Client: The target is a copper amine oxidase-like N-terminal domain-containing protein from a Bacillota bacterium, possibly one domain of it.
Target sequence: MGVSLTAATKKLFVPARAAFEAKGAAVSFDAADPKNPVLVARKGATEIRVPINTNLAYVNGTAVELDGVAVFTGSGTTYVPQSAVDLIA
The binder is an antibody Fv, numbered sequentially along each chain.
Starting heavy and light chains: VH: DVQLVESGGGLVQPGGSLRLSCTVSGISISNKGFTWVRQAPGKGLEYIGYIYNDEFIEYADSVKGRFTISKDTSKNTVYLQMNSLRAEDTAVYYCARSYDYSGALGLWGQGTLVTVSS VL: DIQMTQSPSTLSASVGDRVTITCQSSQNLNDDSYLSWYQQKPGKAPKLLIYWTSYLESGVPSRFSGSGSGTEFTLTISSLQPDDFATYYCAGAWENSPSTFGQGTKLEIK

Here is the predicted structure of the unmutated complex.
């Protein structure tokens, strides 16, 4: 179940846990700073870190700009751009 | 100072419709999450739905298909359109600011009463 | 859907008491789920106390604390004050499930 997108601006946003797990990655959150949580996806030697409410991802520490913003919804679902998930091989 | 003020509540018959407004002052509602929560008289809190923007809107199962949440950023107002109202929709309706970093409902309006009765 | 069950439904206590309220979820909330606690006084809107299970909201007295993991979460008031008599709600969220409030715990003066 995805979030509705407008016809005028179409970016593929996916439920992060489901999408990363479908690629075999384990998902967790780093809330050491609770006002700046980071979604963490790990598969093998690859670690993807996606700071929430940013358009950035870090692949083993290297910054990659995303084409959308990672969002927590009020129901607790995290959505990320598909481009973040595509960073996992 | 951030304030949320709900309005538009009142008496409506079963099957009727009503639109609630949550007017926000002190911050822009653009790219910020807002949640509607209701509380039936003498009962607990019930999640109704959430809006971040026109791309991210969620509803509780109990209201899907009957209620619609929207924003008008030019009026800095969040709306709850309620259709096909039933007696069990009788409640005080609150809007709340959903913090982007936690999803927690950190700021609340005082609520507006909706009574659905013949 | 996630079910959030609070216990007890009503709690009587005296000023100065240590009070614990429990919230139990029907599913594990350890990953990307949120657990928060709210206080509500009669005729007023709820007020956020705790988010992310254990983080104190700004302006909330330090006598409030939260803890828990998995399916069991607690709100503790270390030394009850007159201002703390109210109804308390937990709320949990889970990916692919609607957000859910517990049914509430009414804290009354003994």
């Amino acid at each position: 179940m995805g979030v509705s997108l407008t016809a005028a601006t179409k970016k593929l946003f996916v439920p992060a846990r489901a999408a990363f797990e479908a690629k075999g990655a384990a998902v967790s959150f780093d809330a050491a700073d609770p006002k700046n949580p980071v979604l963490v996806a790990r598969k093998g030697a690859t670690e993807i870190r996606v700071p929430i409410n940013t358009n950035l991802a870090y692949v083993n520490g290297t910054a990659v700009e995303l084409d959308g913003v990672a969002v927590f919804t009020g129901s607790g679902t995290t959505y990320v751009p598909q481009s973040a998930v595509d960073l996992i091989a | 100072d951030v304030q949320l003020v709900e309005s538009g509540g009142g008496l409506v018959q079963p099957g009727g419709s009503l639109r609630l407004s949550c007017t926000v002052s002190g911050i822009s509602i653009s790219n910020k999450g807002f949640t509607w929560v209701r509380q039936a008289p003498g009962k607990g809190l019930e999640y109704i739905g959430y809006i971040y923007n026109d791309e991210f809107i969620e509803y509780a199962d109990s209201v899907k298909g009957r209620f619609t949440i929207s924003k008008d950023t030019s009026k800095n107002t969040v709306y709850l359109q309620m259709n096909s109202l039933r007696a069990e929709d009788t409640a005080v309706y609150y809007c709340a600011r959903s913090y982007d970093y936690s999803g927690a409902l950190g700021l609340w309006g005082q609520g507006t009463l909706v009574t659905v009765s013949s | 859907d996630i079910q959030m069950t609070q216990s007890p439904s009503t709690l009587s206590a005296s000023v100065g008491d240590r009070v614990t309220i429990t919230c139990q979820s029907s599913q594990n909330l350890n990953d990307d789920s949120y657990l928060s606690w709210y206080q509500q006084k009669p005729g007023k809107a709820p007020k956020l106390l705790i988010y992310w299970t254990s983080y104190l909201e700004s302006g909330v007295p330090s006598r409030f604390s939260g803890s828990g993991s998995g399916t069991e979460f607690t709100l503790t008031i270390s030394s009850l004050q007159p201002d703390d008599f109210a109804t308390y709600y937990c709320a949990g969220a889970w990916e692919n499930s609607p957000s859910t409030f517990g049914q509430g715990t009414k804290l009354e003066i003994k």
What does the site look like?

Consultant: No laboratory binding data enter this discussion; every structure and every effect is a prediction. The site is mostly strand and loop. Target Phe13, Phe29, Val71, Phe72 and Tyr79 offer greasy and aromatic surface, Pro34 and Pro37 sit in a loop beside Lys35, and Arg17 adds a positive charge from a helix. In the starting model, heavy Tyr50, Tyr52 and Phe56 pack along the strands and heavy Tyr101 covers Lys35 and Pro37. Light Asp31 and Glu95 both form salt bridges with Arg17, while light Tyr34 and Trp52 pack against Phe72 and Phe29.

Client: The first design changes heavy tyrosine 101 to leucine, in CDR-H3. How does it fare?

Consultant: It is predicted to bind worse, so the starting design remains the incumbent. Tyr101 packs on target Lys35 and Pro37; the model cannot place Leu101 reliably. Leucine has no aromatic ring to lay against that loop, which may be the cost.

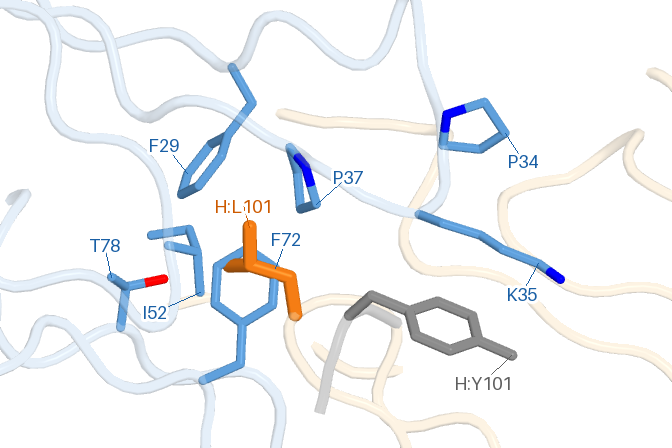
Heavy tyrosine 101 to leucine, laid onto the earlier pose: old side chain gray, new one orange, and target residues including Pro34, Lys35 and Pro37 blue. In every panel, a dashed line is a polar contact in that particular model; the text goes by what most predictions agree on, which may be fewer bonds.

Client: Next come three light-chain edits together: asparagine 30 to tryptophan and aspartate 31 to serine in CDR-L1, and alanine 93 to leucine in CDR-L3.

Consultant: This design outperforms the starting one in silico and becomes the incumbent. Asn30 has no steady contact, whereas Trp30 packs on target Arg17, Val27 and Phe29. Ser31 gives up Asp31's salt bridge with Arg17 and only grazes Phe29. Leu93 packs on Phe72 and Gly76, where Ala93 makes slight contact. Added nonpolar surface plausibly outweighs the lost charge pair, but the three edits cannot be credited separately.

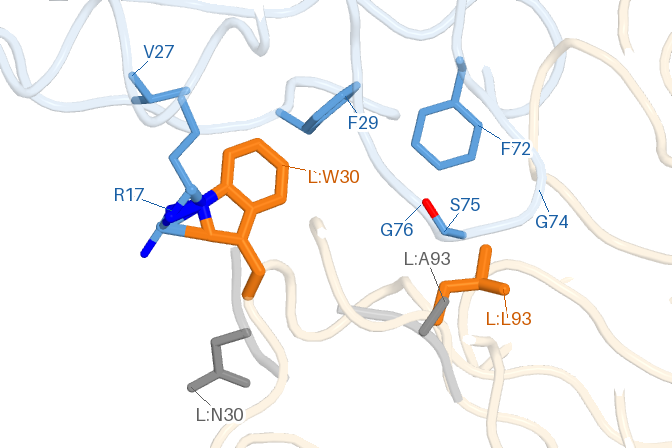
Light asparagine 30 to tryptophan and alanine 93 to leucine, with the old binder laid onto the new pose, near target Arg17, Val27, Phe29 and Phe72.

Client: What if light serine 31 becomes glutamine?

Consultant: Computed binding goes down, and the incumbent stands. Gln31 does pack on target Phe29, more than Ser31 manages. Yet neighboring Trp30 loses its packing on Val27, and Glu95 loses Thr77. The longer side chain may disturb its neighbors, although the model also shows new contacts elsewhere, so the explanation is partial.

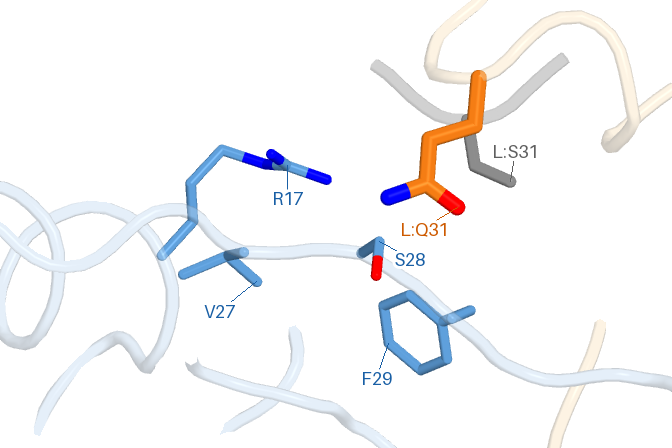
Light serine 31 to glutamine, beside target Arg17, Val27, Ser28 and Phe29.

Client: The next design joins heavy tyrosine 52 to valine, light tryptophan 30 to tyrosine and light tryptophan 52 to isoleucine.

Consultant: The calculation strongly disfavors it, and the incumbent is unchanged. In the incumbent, heavy Tyr52 packs on target Val71, light Trp30 on Arg17, Val27 and Phe29, and light Trp52 on Ala31, Pro34 and Pro37, with a hydrogen bond to the backbone of Pro34. None of the replacements has a dependable modelled position. All three are smaller, so lost contact area is a reasonable inference, but no single edit can be blamed.

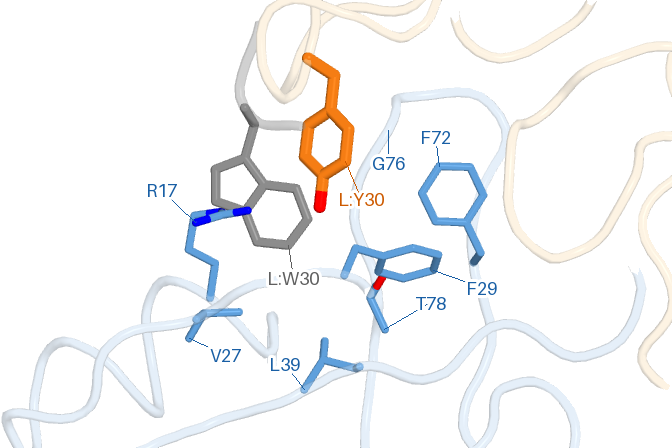
Light tryptophan 30 to tyrosine, near target residues including Arg17, Val27, Phe29 and Phe72.

Client: Now three heavy-chain edits: glutamate 55 to glycine in CDR-H2, with serine 102 to aspartate and glycine 103 to asparagine in CDR-H3.

Consultant: This one ranks far worse than the incumbent, which is kept. The old contacts are marginal: Glu55 grazes target Leu5, and Ser102 and Gly103 only skim Phe72. The new residues cannot be placed with confidence. Such small contacts don't account for so large a predicted loss, and the edits are not separated.

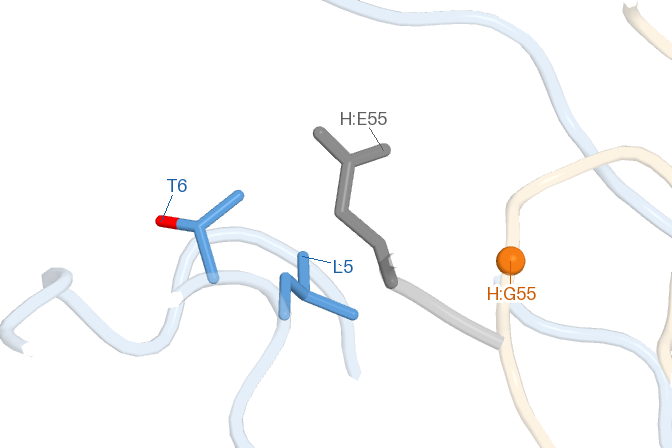
Heavy glutamate 55 to glycine, laid onto the earlier pose, near target Leu5 and Thr6.

Client: And heavy tyrosine 50 to methionine, on its own?

Consultant: Computed binding drops sharply, leaving the incumbent in place. Tyr50 packs on target Thr73 and Gly74, and the model finds no reliable arrangement for Met50. Methionine is nonpolar but lacks the aromatic ring and hydroxyl, and one or both may matter here.

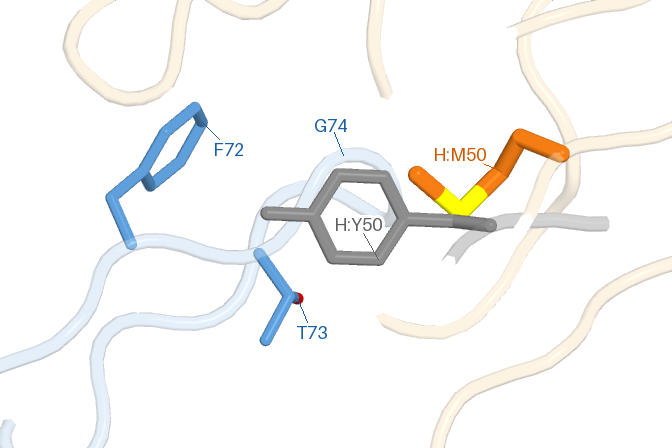
Heavy tyrosine 50 to methionine, near target Phe72, Thr73 and Gly74.

Client: The following design takes heavy serine 102 to arginine.

Consultant: It underperforms the incumbent in silico and is set aside. Ser102 touches target Phe72 lightly; Arg102 instead comes near Pro34 and Lys35, again only lightly. Two positive charges close together would tend to repel, a likely contributor. Light Trp52 also loses its hydrogen bond to the backbone of Pro34, and light Trp30 its packing on Val27.

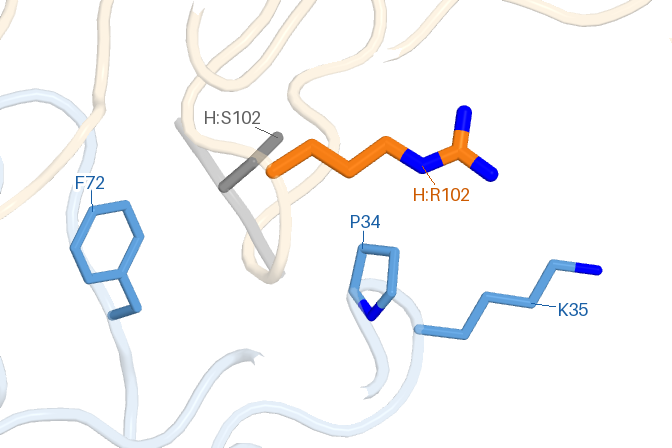
Heavy serine 102 to arginine, near target Pro34, Lys35 and Phe72.

Client: Does light position 30 need its tryptophan? This design replaces it with serine.

Consultant: The serine version is predicted to bind worse, so the incumbent keeps Trp30. Ser30 makes no steady contact in place of the packing on target Arg17, Val27 and Phe29. Light Asp32 picks up some contact with Phe29. Serine is probably too small and polar to replace the lost aromatic surface.

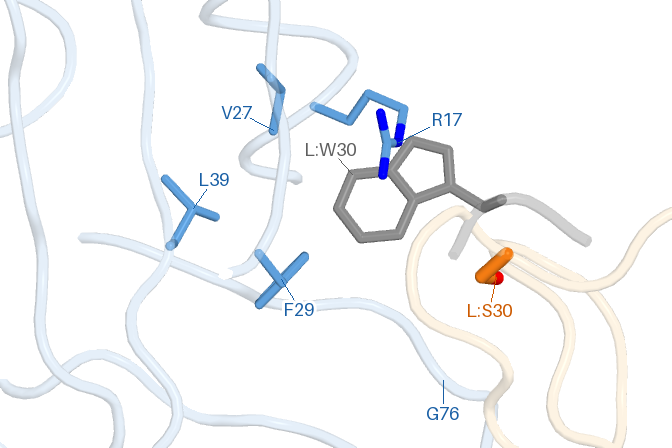
Light tryptophan 30 to serine, near target residues including Arg17, Val27 and Phe29.

Client: Another combination: heavy aspartate 54 to proline, heavy serine 98 to aspartate and light serine 31 to asparagine.

Consultant: It ranks worse, and the incumbent holds. Asp98 gains a hydrogen bond to the backbone of target Gly74, but heavy Tyr50 no longer packs on that glycine. Heavy Glu58 trades its bond to the backbone of Ser75 for one to Tyr79. Pro54 has no steady contact, like Asp54, and Asn31 grazes Phe29 much as Ser31 does. The new hydrogen bonds evidently don't compensate in the prediction; which edit is responsible stays open.

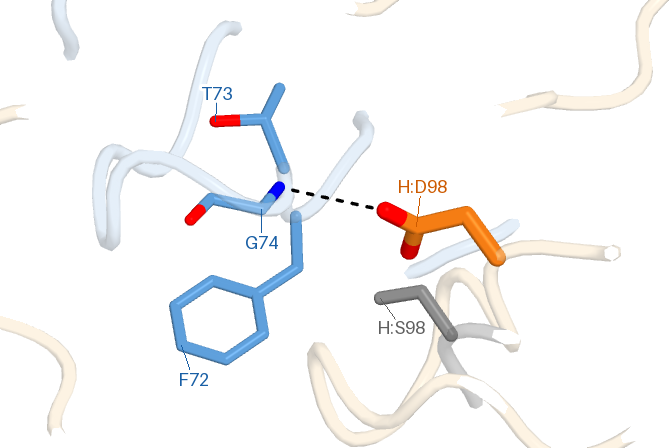
Heavy serine 98 to aspartate, near target Phe72, Thr73 and Gly74.

Client: Then heavy tyrosine 52 to glutamate, light tryptophan 94 to leucine and light glutamate 95 to tryptophan, all at once.

Consultant: The calculation disfavors this design by a wide margin, and the incumbent survives. Heavy Tyr52 packs on target Val71, light Trp94 pairs backbone to backbone with Ser75, and light Glu95 holds a salt bridge with Arg17. No replacement is placed convincingly. Tryptophan cannot supply Glu95's negative charge, which may be part of the loss, though the edits are confounded.

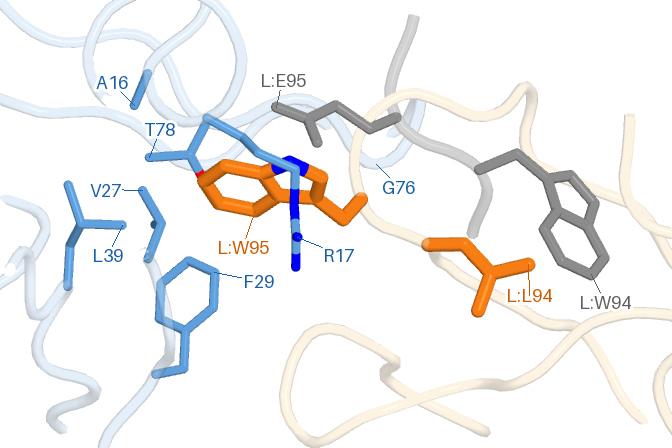
Light glutamate 95 to tryptophan and tryptophan 94 to leucine, near target residues including Arg17, Phe29 and Gly76.

Client: Back to heavy tyrosine 50, this time to leucine.

Consultant: Again the predicted loss is large, and the incumbent remains. The packing on target Thr73 and Gly74 has no trustworthy counterpart with Leu50. Like methionine, leucine is nonpolar without a ring or hydroxyl, so greasiness alone seems insufficient at this position.

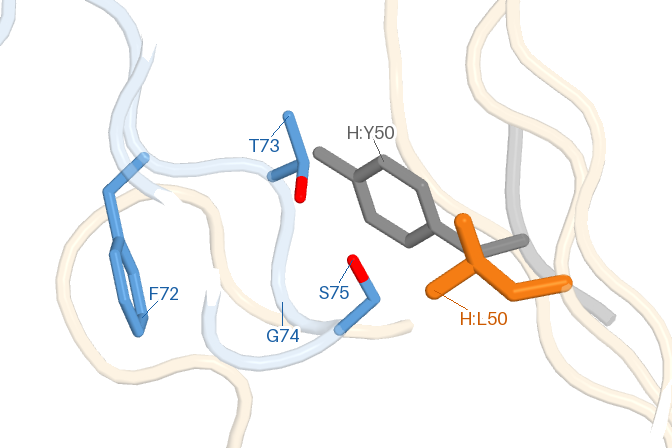
Heavy tyrosine 50 to leucine, near target Phe72, Thr73, Gly74 and Ser75.

Client: What about light glutamate 95 to aspartate, a shorter acid?

Consultant: Computed binding goes up, and Asp95 joins the incumbent. The salt bridge with target Arg17 and the packing on it persist. Packing on Thr77 disappears, while a backbone-to-backbone hydrogen bond with Ser75 appears. Keeping the negative charge on a shorter side chain seems to suit this spot.

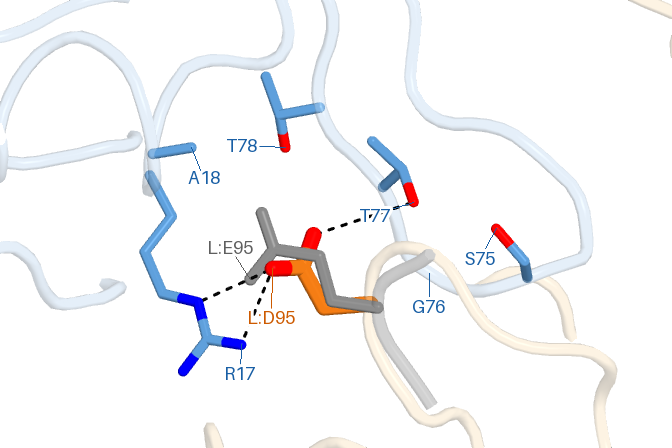
Light glutamate 95 to aspartate, near target residues including Arg17, Ser75 and Thr77.

Client: Three more CDR-L3 edits arrive together: light asparagine 96 to serine, serine 97 to isoleucine and serine 99 to proline.

Consultant: The trio is favored by the calculation and becomes the incumbent. Ser96 keeps the hydrogen bond that Asn96's backbone makes to target Thr77. Ile97, like Ser97, scarcely meets Ser75. Pro99 swaps a hydrogen bond to the backbone of Gly74 for packing on Ser75, which Leu93 now also contacts. Light Trp30 loses packing on Val27 and Phe29, so the contacts are mixed and don't clearly explain the gain or show which edit supplies it.

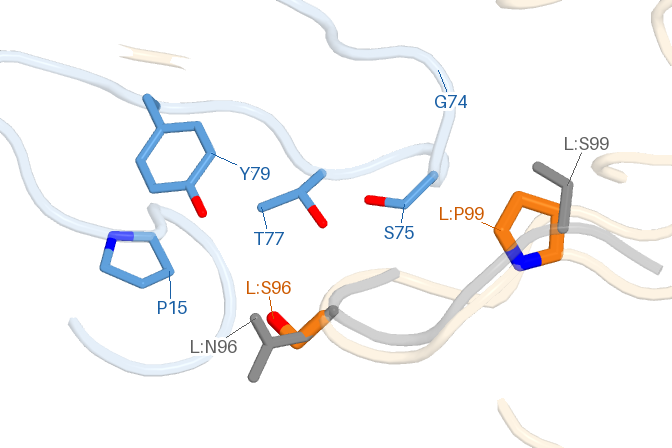
Light asparagine 96 to serine and serine 99 to proline, near target residues including Gly74, Ser75 and Thr77.

Client: Light tyrosine 34 to leucine comes next.

Consultant: Leucine ranks better, and the edit is carried forward. Tyr34 hydrogen-bonds to target Arg17 and packs on Phe29, Phe72 and Gly76. Leu34 gives up the hydrogen bond and the glycine but still packs on both phenylalanines. A compact, wholly nonpolar side chain appears to suit that greasy pair.

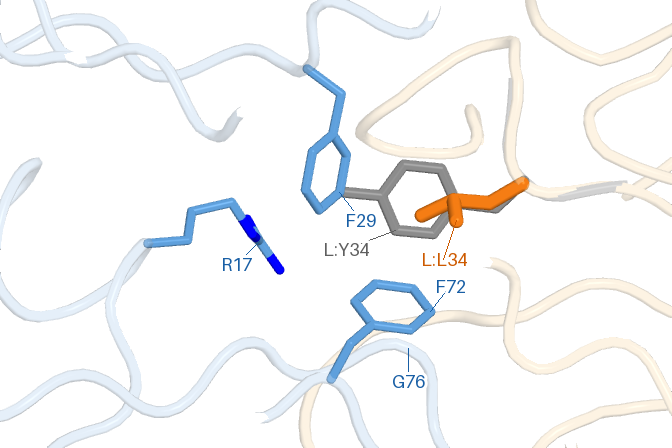
Light tyrosine 34 to leucine, near target Arg17, Phe29, Phe72 and Gly76.

Client: Would light isoleucine 97 to glutamine matter?

Consultant: Hardly: the two rank about level, so the incumbent keeps Ile97. Either residue makes only slight contact with target Ser75, which fits the indifference to polarity here.

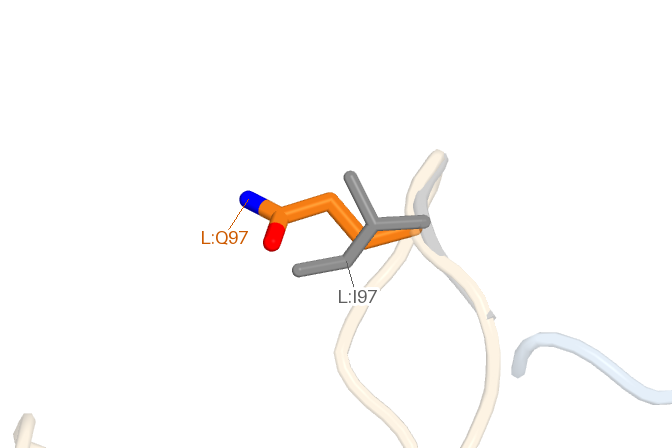
Light isoleucine 97 to glutamine, with no target residue close enough to be drawn.

Client: And heavy serine 98 to aspartate with heavy glycine 103 to methionine and light serine 96 to asparagine?

Consultant: This combination is predicted to bind far worse, and the incumbent is retained. Ser98 and Gly103 make only light contacts, with target Gly74 and with Phe72 and Thr73, while Ser96 has its backbone bond to Thr77. The new residues lack a reliable placement, so the contacts cannot say which edit does the damage.

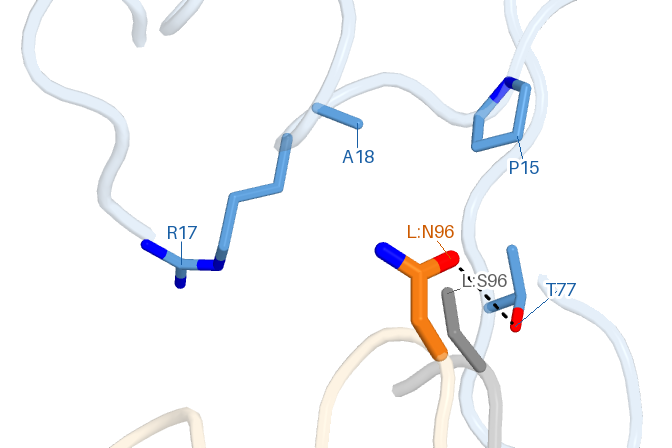
Light serine 96 to asparagine, near target Pro15, Arg17, Ala18 and Thr77.

Client: Which design stands at the end?

Consultant: The one carrying light Trp30, Ser31, Leu34, Leu93, Asp95, Ser96, Ile97 and Pro99, with the heavy chain unchanged. It ranks far better than the start.
Final heavy and light chains: VH: DVQLVESGGGLVQPGGSLRLSCTVSGISISNKGFTWVRQAPGKGLEYIGYIYNDEFIEYADSVKGRFTISKDTSKNTVYLQMNSLRAEDTAVYYCARSYDYSGALGLWGQGTLVTVSS VL: DIQMTQSPSTLSASVGDRVTITCQSSQNLWSDSLLSWYQQKPGKAPKLLIYWTSYLESGVPSRFSGSGSGTEFTLTISSLQPDDFATYYCAGLWDSIPPTFGQGTKLEIK

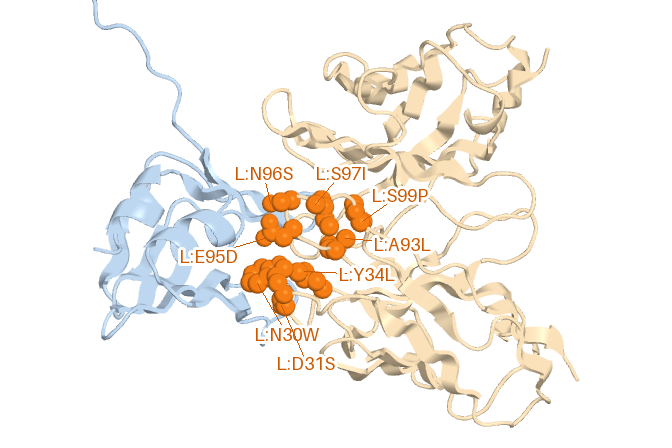
The whole final complex, target pale blue and binder pale orange, with side chains that differ from the start as orange spheres.

Client: So what does this target want from a binder?

Consultant: The predictions favor aromatic residues on the heavy chain. Tyr50, against target Thr73 and Gly74, is the clearest case, since leucine and methionine each cost a lot alone. Tyr101, against Lys35 and Pro37, is also preferred to leucine. Tyr52 packs on Val71, but its replacements were only modelled alongside other edits.

On the light chain, position 30 favors tryptophan over serine beside Arg17, Val27 and Phe29, and position 34 favors leucine over tyrosine against Phe29 and Phe72. Position 95 wants a negative charge for Arg17, with aspartate ahead of glutamate. Trp52 makes broad contacts around Pro34 and Pro37, though its own contribution is not isolated. Leu93, Ser96 and Pro99 belong to favorable combinations, so their individual value is uncertain, and position 97 tolerates isoleucine or glutamine.

The predictions advise against glutamine at light 31 and arginine at heavy 102, near Lys35. Changes at heavy 98 and 103 call for caution: they appear only in disfavored combinations, so their separate effects are unknown.